Q: The target is the histone-lysine N-methyltransferase SETMAR: MSESNIEIRYILKFYYKKGKNATQAAKKICDVYGPNAVSVRVAQNWFKRFQSGNFDVKDEPRSGRPVTDKVVVDAILEKIEQDRRISSYDIAEELGIDHKTVLTHLKKSWIYKKAW

The starting antibody Fv, numbered sequentially along each chain, is: VH: EVQLEESGGGLVTPGGSLRLSCAASGYSSSSRSRSWVRQTPEKRLEWVAFIRGRSRTTSYPDTVKGRFTISRDDAKNTLYLQMSSLQSEDTAMYYCTRMAILIENYWGRGTTLTVSS VL: QAVVTQESALTTSPGETVTLTCRSSTGALTKSNYPNWVQEKPDHLFTGLIGAYGYRMAGVPVRFSGSLIGGKAALTITGAQTEDEAIYFCALIPRHYTVFGGGTKLTVL

Co-folded model of the target and the binder:
Amino acid sequence: MSESNIEIRYILKFYYKKGKNATQAAKKICDVYGPNAVSVRVAQNWFKRFQSGNFDVKDEPRSGRPVTDKVVVDAILEKIEQDRRISSYDIAEELGIDHKTVLTHLKKSWIYKKAW
Amino acid sequence: EVQLEESGGGLVTPGGSLRLSCAASGYSSSSRSRSWVRQTPEKRLEWVAFIRGRSRTTSYPDTVKGRFTISRDDAKNTLYLQMSSLQSEDTAMYYCTRMAILIENYWGRGTTLTVSS
Amino acid sequence: QAVVTQESALTTSPGETVTLTCRSSTGALTKSNYPNWVQEKPDHLFTGLIGAYGYRMAGVPVRFSGSLIGGKAALTITGAQTEDEAIYFCALIPRHYTVFGGGTKLTVL
């Protein structure tokens, strides 16, 4: 996955939120990044995902997708809300992520939202 | 690549016993919860046993409680289901699984248990 | 105990968008039910598709997405393909156990 592919996906999300259709978005991107930067078909596929409420542009059709920081933080906070005495080891086991990742995100959660 | 392989299924008469095994490769099952899930002839999926990786706490639905025992040997990366007092309603394809809430969702190919006179 | 209900069967065509739903007899689903989606193909090949919060599992095409809409879990296939013909199970994981729906047979003609 290249940085330019991710960048193009964020720009598609921007045009979707501005009310452009996929063809308009693809044209505008190609005007800036070159005629082969994104196809109308690729833009249409992303717009369909946005229409379904899925705005995660970091995902690709590939093996081994990493878990986003927001998804992990939300999942950890939900487990704590369900059981305030749950250990970080139990959270890791239940979510299917390694314990170090849980600890990292607990620190981020305390900085942004809640003390732990 | 993660692979789960069940074994030990077969034909048993009512009241009989059987032990299923599940070998895991491609990941360490240590510190991970594991489950057995069965698919009945009616194509219904039913959870039948759960075991935590760290605490070893187990749980079972009422339909099998007292008859089924889940256990694990993390050194061999192997999960077990000991079944006793088997009844015709226990006829199913049995799968060992790792079903975490967020990321890990692994299934084996299953092993068939038939309970018949 | 909760009964998890799915459409028994749906038919779609290649290139179309189809949405499968999942609801619980105990009330509207929330993120705390952790809806998951699993695909069954012949012969008894089960594959995890979507984890909680709509997280797409490794190797799963981007055309599959999960969401929580109107108190129901939804699996949306945007641009269905013939290989998507399968049975799709919703699973809820409210605690340390799993409750499965009855499965939706998706036919792609």
């Amino acid at each position: 996955m290249s940085e330019s592919n991710i960048e193009i996906r964020y720009i598609l999300k921007f045009y979707y939120k501005k009310g452009k259709n996929a063809t308009q978005a693809a044209k505008k991107i190609c005007d800036v990044y070159g005629p082969n930067a994104v196809s109308v078909r690729v833009a249409q596929n992303w717009f369909k995902r946005f229409q379904s409420g899925n705005f995660d542009v970091k995902d690709e059709p590939r093996s081994g997708r990493p878990v986003t920081d927001k998804v992990v933080v939300d999942a950890i906070l939900e487990k704590i809300e369900q059981d305030r005495r749950i250990s970080s080891y139990d959270i890791a086991e239940e979510l299917g992520i390694d314990h170090k990742t849980v600890l990292t995100h607990l620190k981020k959660s305390w900085i942004y939202k809640k003390a732990w | 690549e993660v692979q789960l392989e069940e074994s030990g299924g077969g034909l048993v008469t009512p009241g009989g016993s059987l032990r299923l095994s599940c070998a895991a490769s491609g990941y360490s099952s240590s510190s991970r919860s594991r489950s057995w899930v069965r698919q009945t002839p009616e194509k219904r999926l039913e959870w039948v046993a759960f075991i935590r990786g760290r605490s070893r706490t187990t749980s079972y639905p009422d339909t099998v409680k007292g008859r089924f025992t889940i256990s694990r040997d993390d050194a061999k990366n192997t999960l077990y289901l000991q079944m006793s007092s088997l009844q015709s309603e226990d006829t199913a394809m049995y799968y060992c699984t790792r079903m975490a809430i967020l990321i890990e969702n692994y299934w084996g190919r299953g092993t068939t248990l038939t309970v018949s006179s | 105990q909760a009964v998890v209900t799915q459409e028994s069967a749906l038919t779609t065509s290649p290139g179309e968008t189809v949405t499968l739903t999942c609801r619980s007899s105990t009330g509207a689903l929330t993120k705390s039910n952790y809806p998951n989606w699993v695909q069954e193909k012949p012969d008894h090949l089960f594959t995890g598709l979507i984890g909680a919060y709509g997280y797409r599992m490794a190797g799963v095409p981007v055309r599959f997405s999960g969401s929580l809409i109107g108190g129901k879990a939804a699996l949306t296939i945007t641009g269905a393909q013939t290989e998507d013909e399968a049975i799709y199970f919703c699973a809820l994981i409210p605690r340390h156990y799993t409750v499965f729906g009855g499965g939706t047979k998706l036919t792609v003609l």

A: All structures and binding effects here are computed, not measured.

Q: What does the first trial, heavy L102I in CDR-H3, do?

A: It is expected to help, and becomes the template. Isoleucine keeps leucine's packing and backbone hydrogen bond with target Leu95 but leaves Val71. The pose shifts, and light Ser32 loses a hydrogen bond to target Glu78. These contacts don't explain the gain.

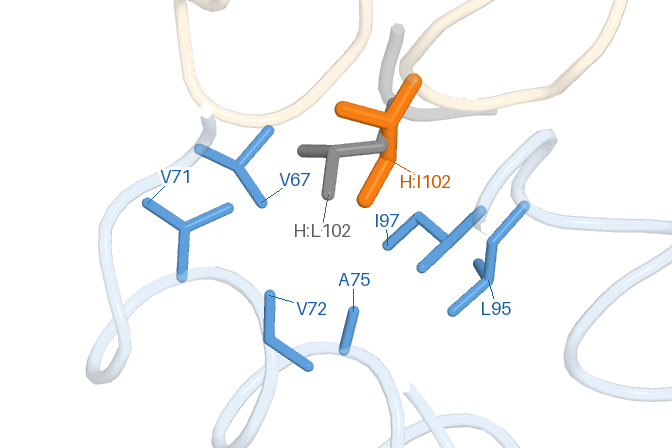
Heavy L102I, old side chain gray and new orange, with target residues including Val71 and Leu95 in blue. In every panel, a dashed line is a polar contact in that particular model; the description keeps to bonds found in a majority of the models.

Q: And heavy E104Q, in the same loop?

A: A much weaker binder is expected, so the template stays. Glutamate only grazes target Gly96, yet glutamine yields no reliable pose. The charge may matter, but that faint contact doesn't show how.

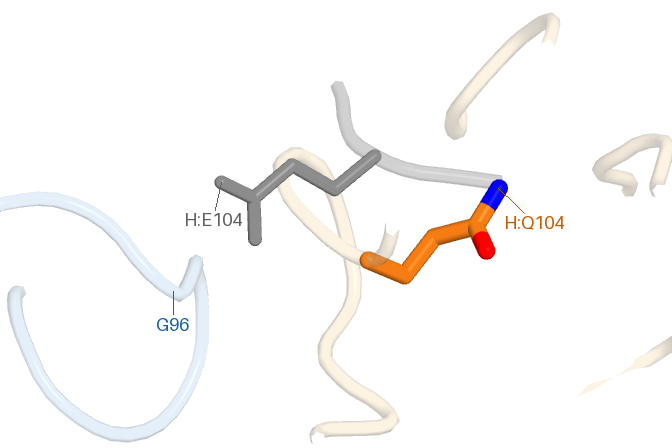
Heavy E104Q beside target Gly96.

Q: What about light Y55R in CDR-L2?

A: It is expected to hurt badly and is dropped. Tyrosine lies against target Arg65 and Val67 and hydrogen-bonds to the Arg65 backbone. With arginine, the antibody cannot be placed confidently, perhaps because a positive charge replaces a ring beside an already positive residue.

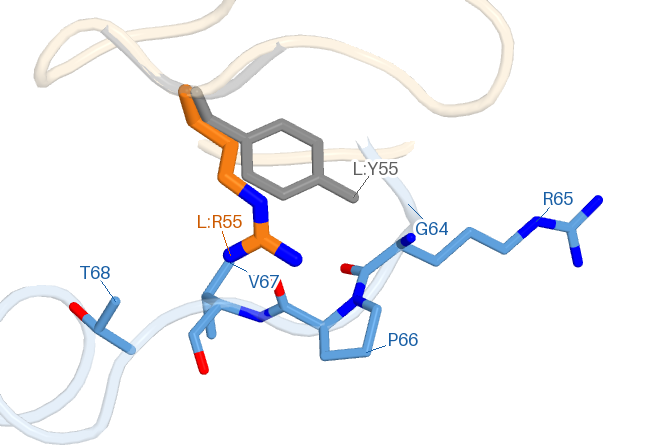
Light Y55R overlaid on the earlier pose, near target Arg65 and Val67.

Q: How does light Y34F in CDR-L1 fare?

A: This is expected to be a stronger binder, and it is the new template. Removing the hydroxyl costs a hydrogen bond to target Gln82, but the ring still rests on Glu78 and Lys79. In the shifted pose, heavy Arg54 gains a backbone hydrogen bond to target Glu93 and light Tyr53 reaches target Asp74, which may outweigh the loss.

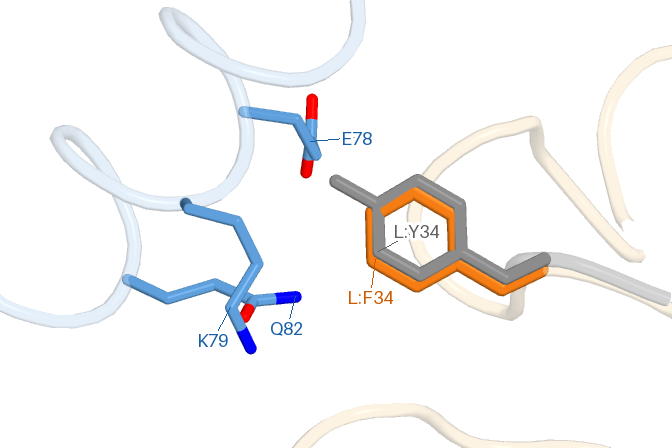
Light Y34F near target Glu78, Lys79 and Gln82, with the old binder overlaid on the new pose.

Q: What if heavy R98N in CDR-H3 comes with light Y53R in CDR-L2?

A: The pair is expected to hurt greatly, and neither is kept. Heavy Arg98 hydrogen-bonds to the backbone of target Glu93, while light Tyr53 covers Val71, Asp74 and Ala75 on a target helix. The variant has no dependable pose, and this trial cannot divide the blame.

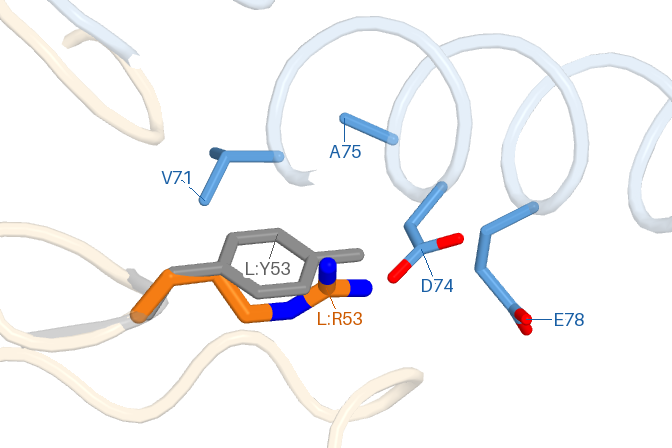
Light Y53R overlaid on the earlier pose, near target Val71, Asp74 and Ala75.

Q: And light S32D in CDR-L1?

A: Expect a weaker binder, so serine stays. It touches target Glu78 and makes a backbone hydrogen bond to Gln82. Aspartate loses that bond as the pose shifts, and sets a negative charge against Glu78, which probably repels it.

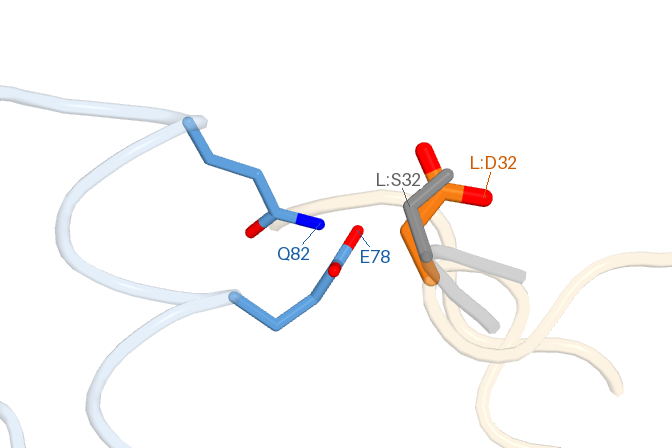
Light S32D with target Glu78 and Gln82.

Q: What does light Y53K do alone?

A: It is expected to hurt severely, and tyrosine is retained. Lysine still touches target Val71 and adds a salt bridge to Glu78, but gives up Asp74 and Ala75. Light Lys31 also loses its salt bridge to target Asp74. A broad ring seems to suit this helix face better than a flexible, charged chain.

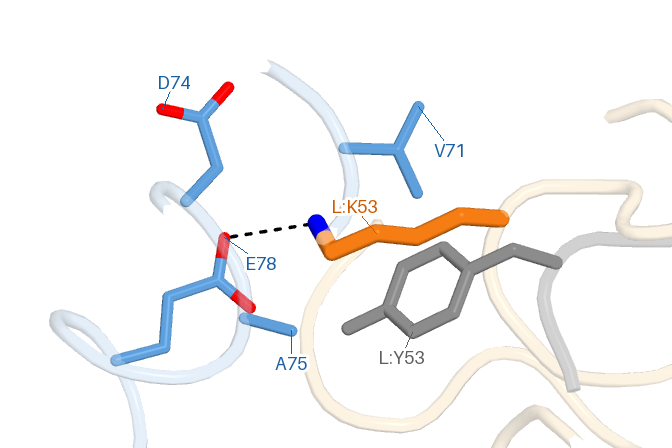
Light Y53K with target Val71, Asp74, Ala75 and Glu78.

Q: How about light F34I?

A: The variant is expected to be a far weaker binder, so phenylalanine remains. The ring's packing against target Glu78 and Lys79 disappears, isoleucine finds no lasting contact, and the pose moves. The shorter, branched side chain probably cannot reach the helix.

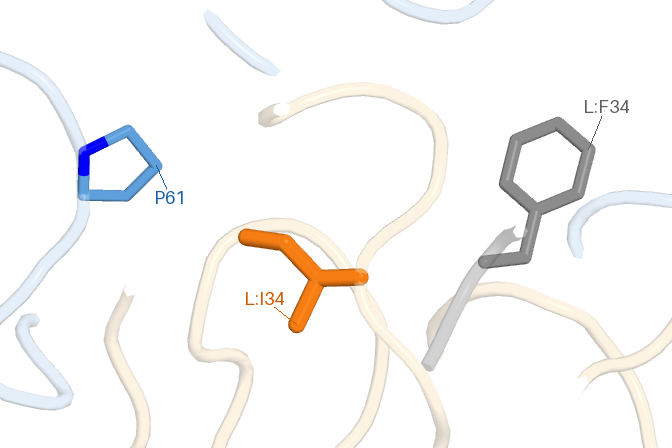
Light F34I and target Pro61, with the old binder overlaid on the new pose.

Q: What comes of heavy G53Q in CDR-H2 with light A58G in CDR-L2?

A: Little change is expected, and the template stands. Glutamine preserves glycine's backbone hydrogen bond to target Glu93, though heavy Ser33 loses its own. Light residue 58 only brushes the target loop around Arg62 and Ser63 either way.

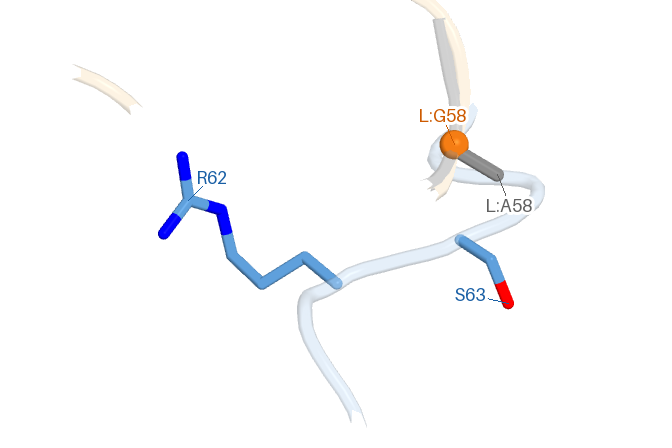
Light A58G near target Arg62 and Ser63, with the old binder overlaid on the new pose.

Q: And heavy R52K in CDR-H2 with light H96Y in CDR-L3?

A: Together they are expected to help, and both enter the template. Arginine forms salt bridges with target Asp90 and Glu94; in a shifted pose, lysine pairs with Glu93 too. Light His96 skims target Glu94, whereas tyrosine holds no consistent contact. Elsewhere, light Arg95 gains a salt bridge to target Asp83 and light Lys31 loses one to target Asp74. Better charge pairing on the acidic helix is plausible, but neither mutation is tested alone.

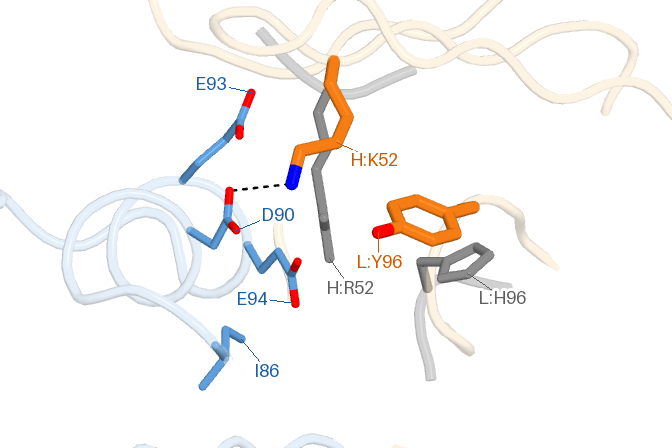
Heavy R52K and light H96Y with target Asp90, Glu93 and Glu94.

Q: What does heavy G53S do?

A: Binding is expected to stay about the same, so glycine is kept. Serine retains the backbone bond to target Glu93 and adds a side-chain hydrogen bond, but heavy Lys52 loses its salt bridges to target Glu93 and Glu94. The changes may cancel.

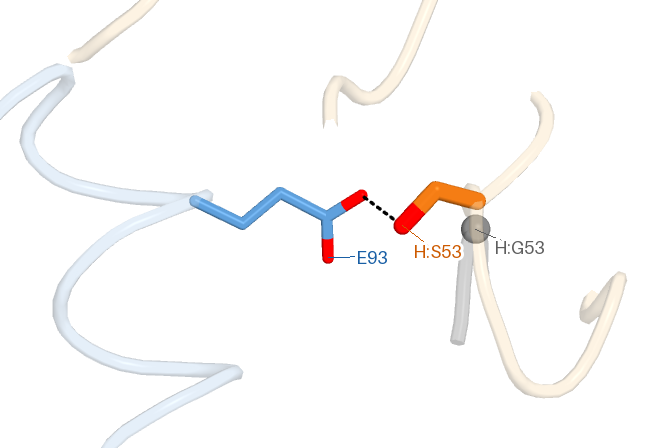
Heavy G53S beside target Glu93.

Q: How does heavy A100L in CDR-H3 turn out?

A: It is expected to hurt a great deal and is discarded. Alanine sits lightly against the target from Glu93 to Gly96. Leucine presses on Gly96, while heavy Lys52 and Arg98 lose their bonds to target Glu93. The added bulk may disturb these neighbours.

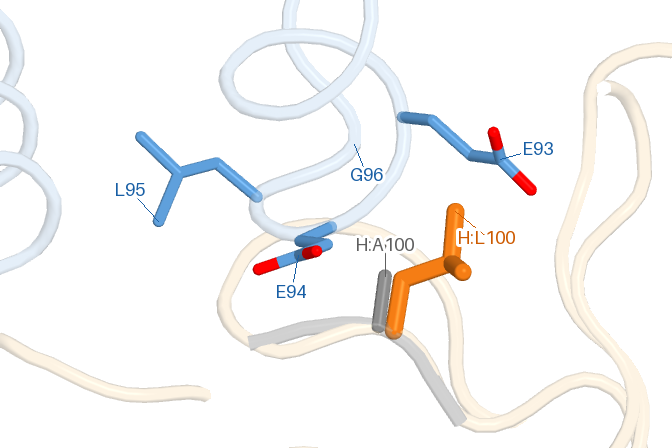
Heavy A100L near target Glu93 to Gly96, with the old binder overlaid on the new pose.

Q: And light R56K in CDR-L2?

A: No real difference is expected, leaving the template as it is. Lysine adds packing against target Arg65, but both side chains put a positive charge near it, so any repulsion presumably persists.

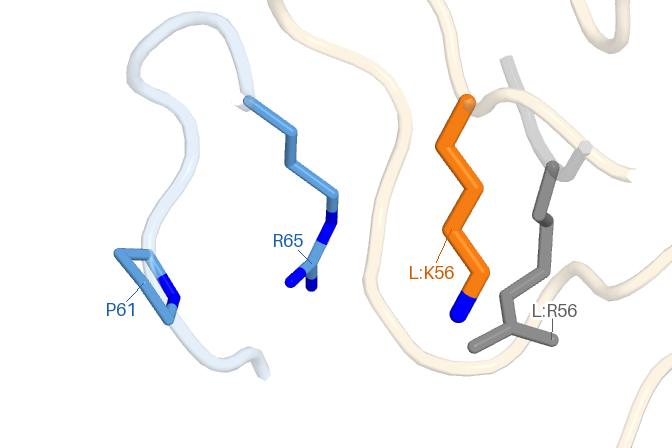
Light R56K with target Pro61 and Arg65.

Q: What about heavy I103Y in CDR-H3 with light Y53W?

A: This is expected to be a weaker binder and is not carried forward. Heavy Tyr103 keeps isoleucine's contacts with target Val67, Leu95 and Gly96 and adds Ile97. Light Trp53 trades target Val71 for Glu78, and light Tyr55 loses target Val67. The larger rings may fit less well, though their effects cannot be separated.

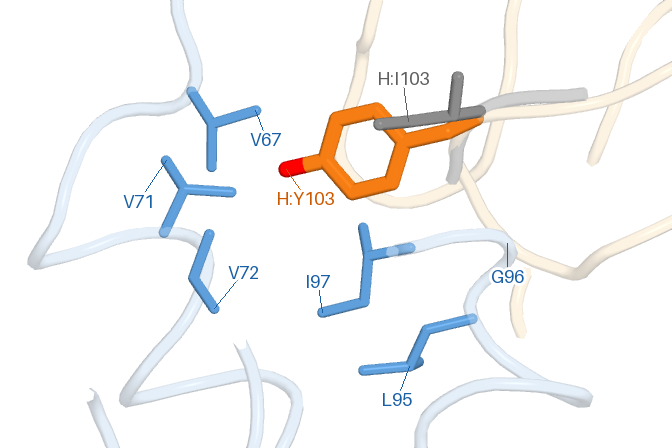
Heavy I103Y with target Val67, Leu95, Gly96 and Ile97.

Q: Which design comes out best?

A: The one with heavy R52K/L102I and light Y34F/H96Y. It is expected to be a much stronger binder than the start, with moderate confidence in its modelled interface: VH: EVQLEESGGGLVTPGGSLRLSCAASGYSSSSRSRSWVRQTPEKRLEWVAFIKGRSRTTSYPDTVKGRFTISRDDAKNTLYLQMSSLQSEDTAMYYCTRMAIIIENYWGRGTTLTVSS VL: QAVVTQESALTTSPGETVTLTCRSSTGALTKSNFPNWVQEKPDHLFTGLIGAYGYRMAGVPVRFSGSLIGGKAALTITGAQTEDEAIYFCALIPRYYTVFGGGTKLTVL

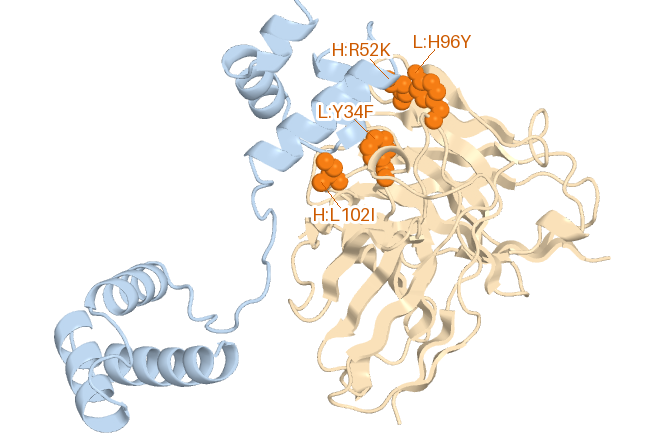
The final complex, target pale blue and binder pale orange, with mutated side chains as orange spheres.

Q: What does this target want from a binder?

A: The predictions favor aliphatic residues at heavy 101 to 103, with isoleucine over leucine at 102, whose backbones pair with target Glu94 and Leu95. They favor positive side chains, heavy Lys52 and light Arg95, at the target's acidic patch of Asp83, Asp90, Glu93 and Glu94. They also favor light-chain rings: Phe34 and Tyr53 along the target helix from Val71 to Lys79, and Tyr55 on the loop at Arg65 and Val67.

They argue against exchanging those rings for charged or aliphatic side chains, placing an acid beside target Glu78, enlarging heavy Ala100 to leucine, or neutralizing heavy Glu104. An added hydrogen bond or salt bridge does not by itself improve predicted binding.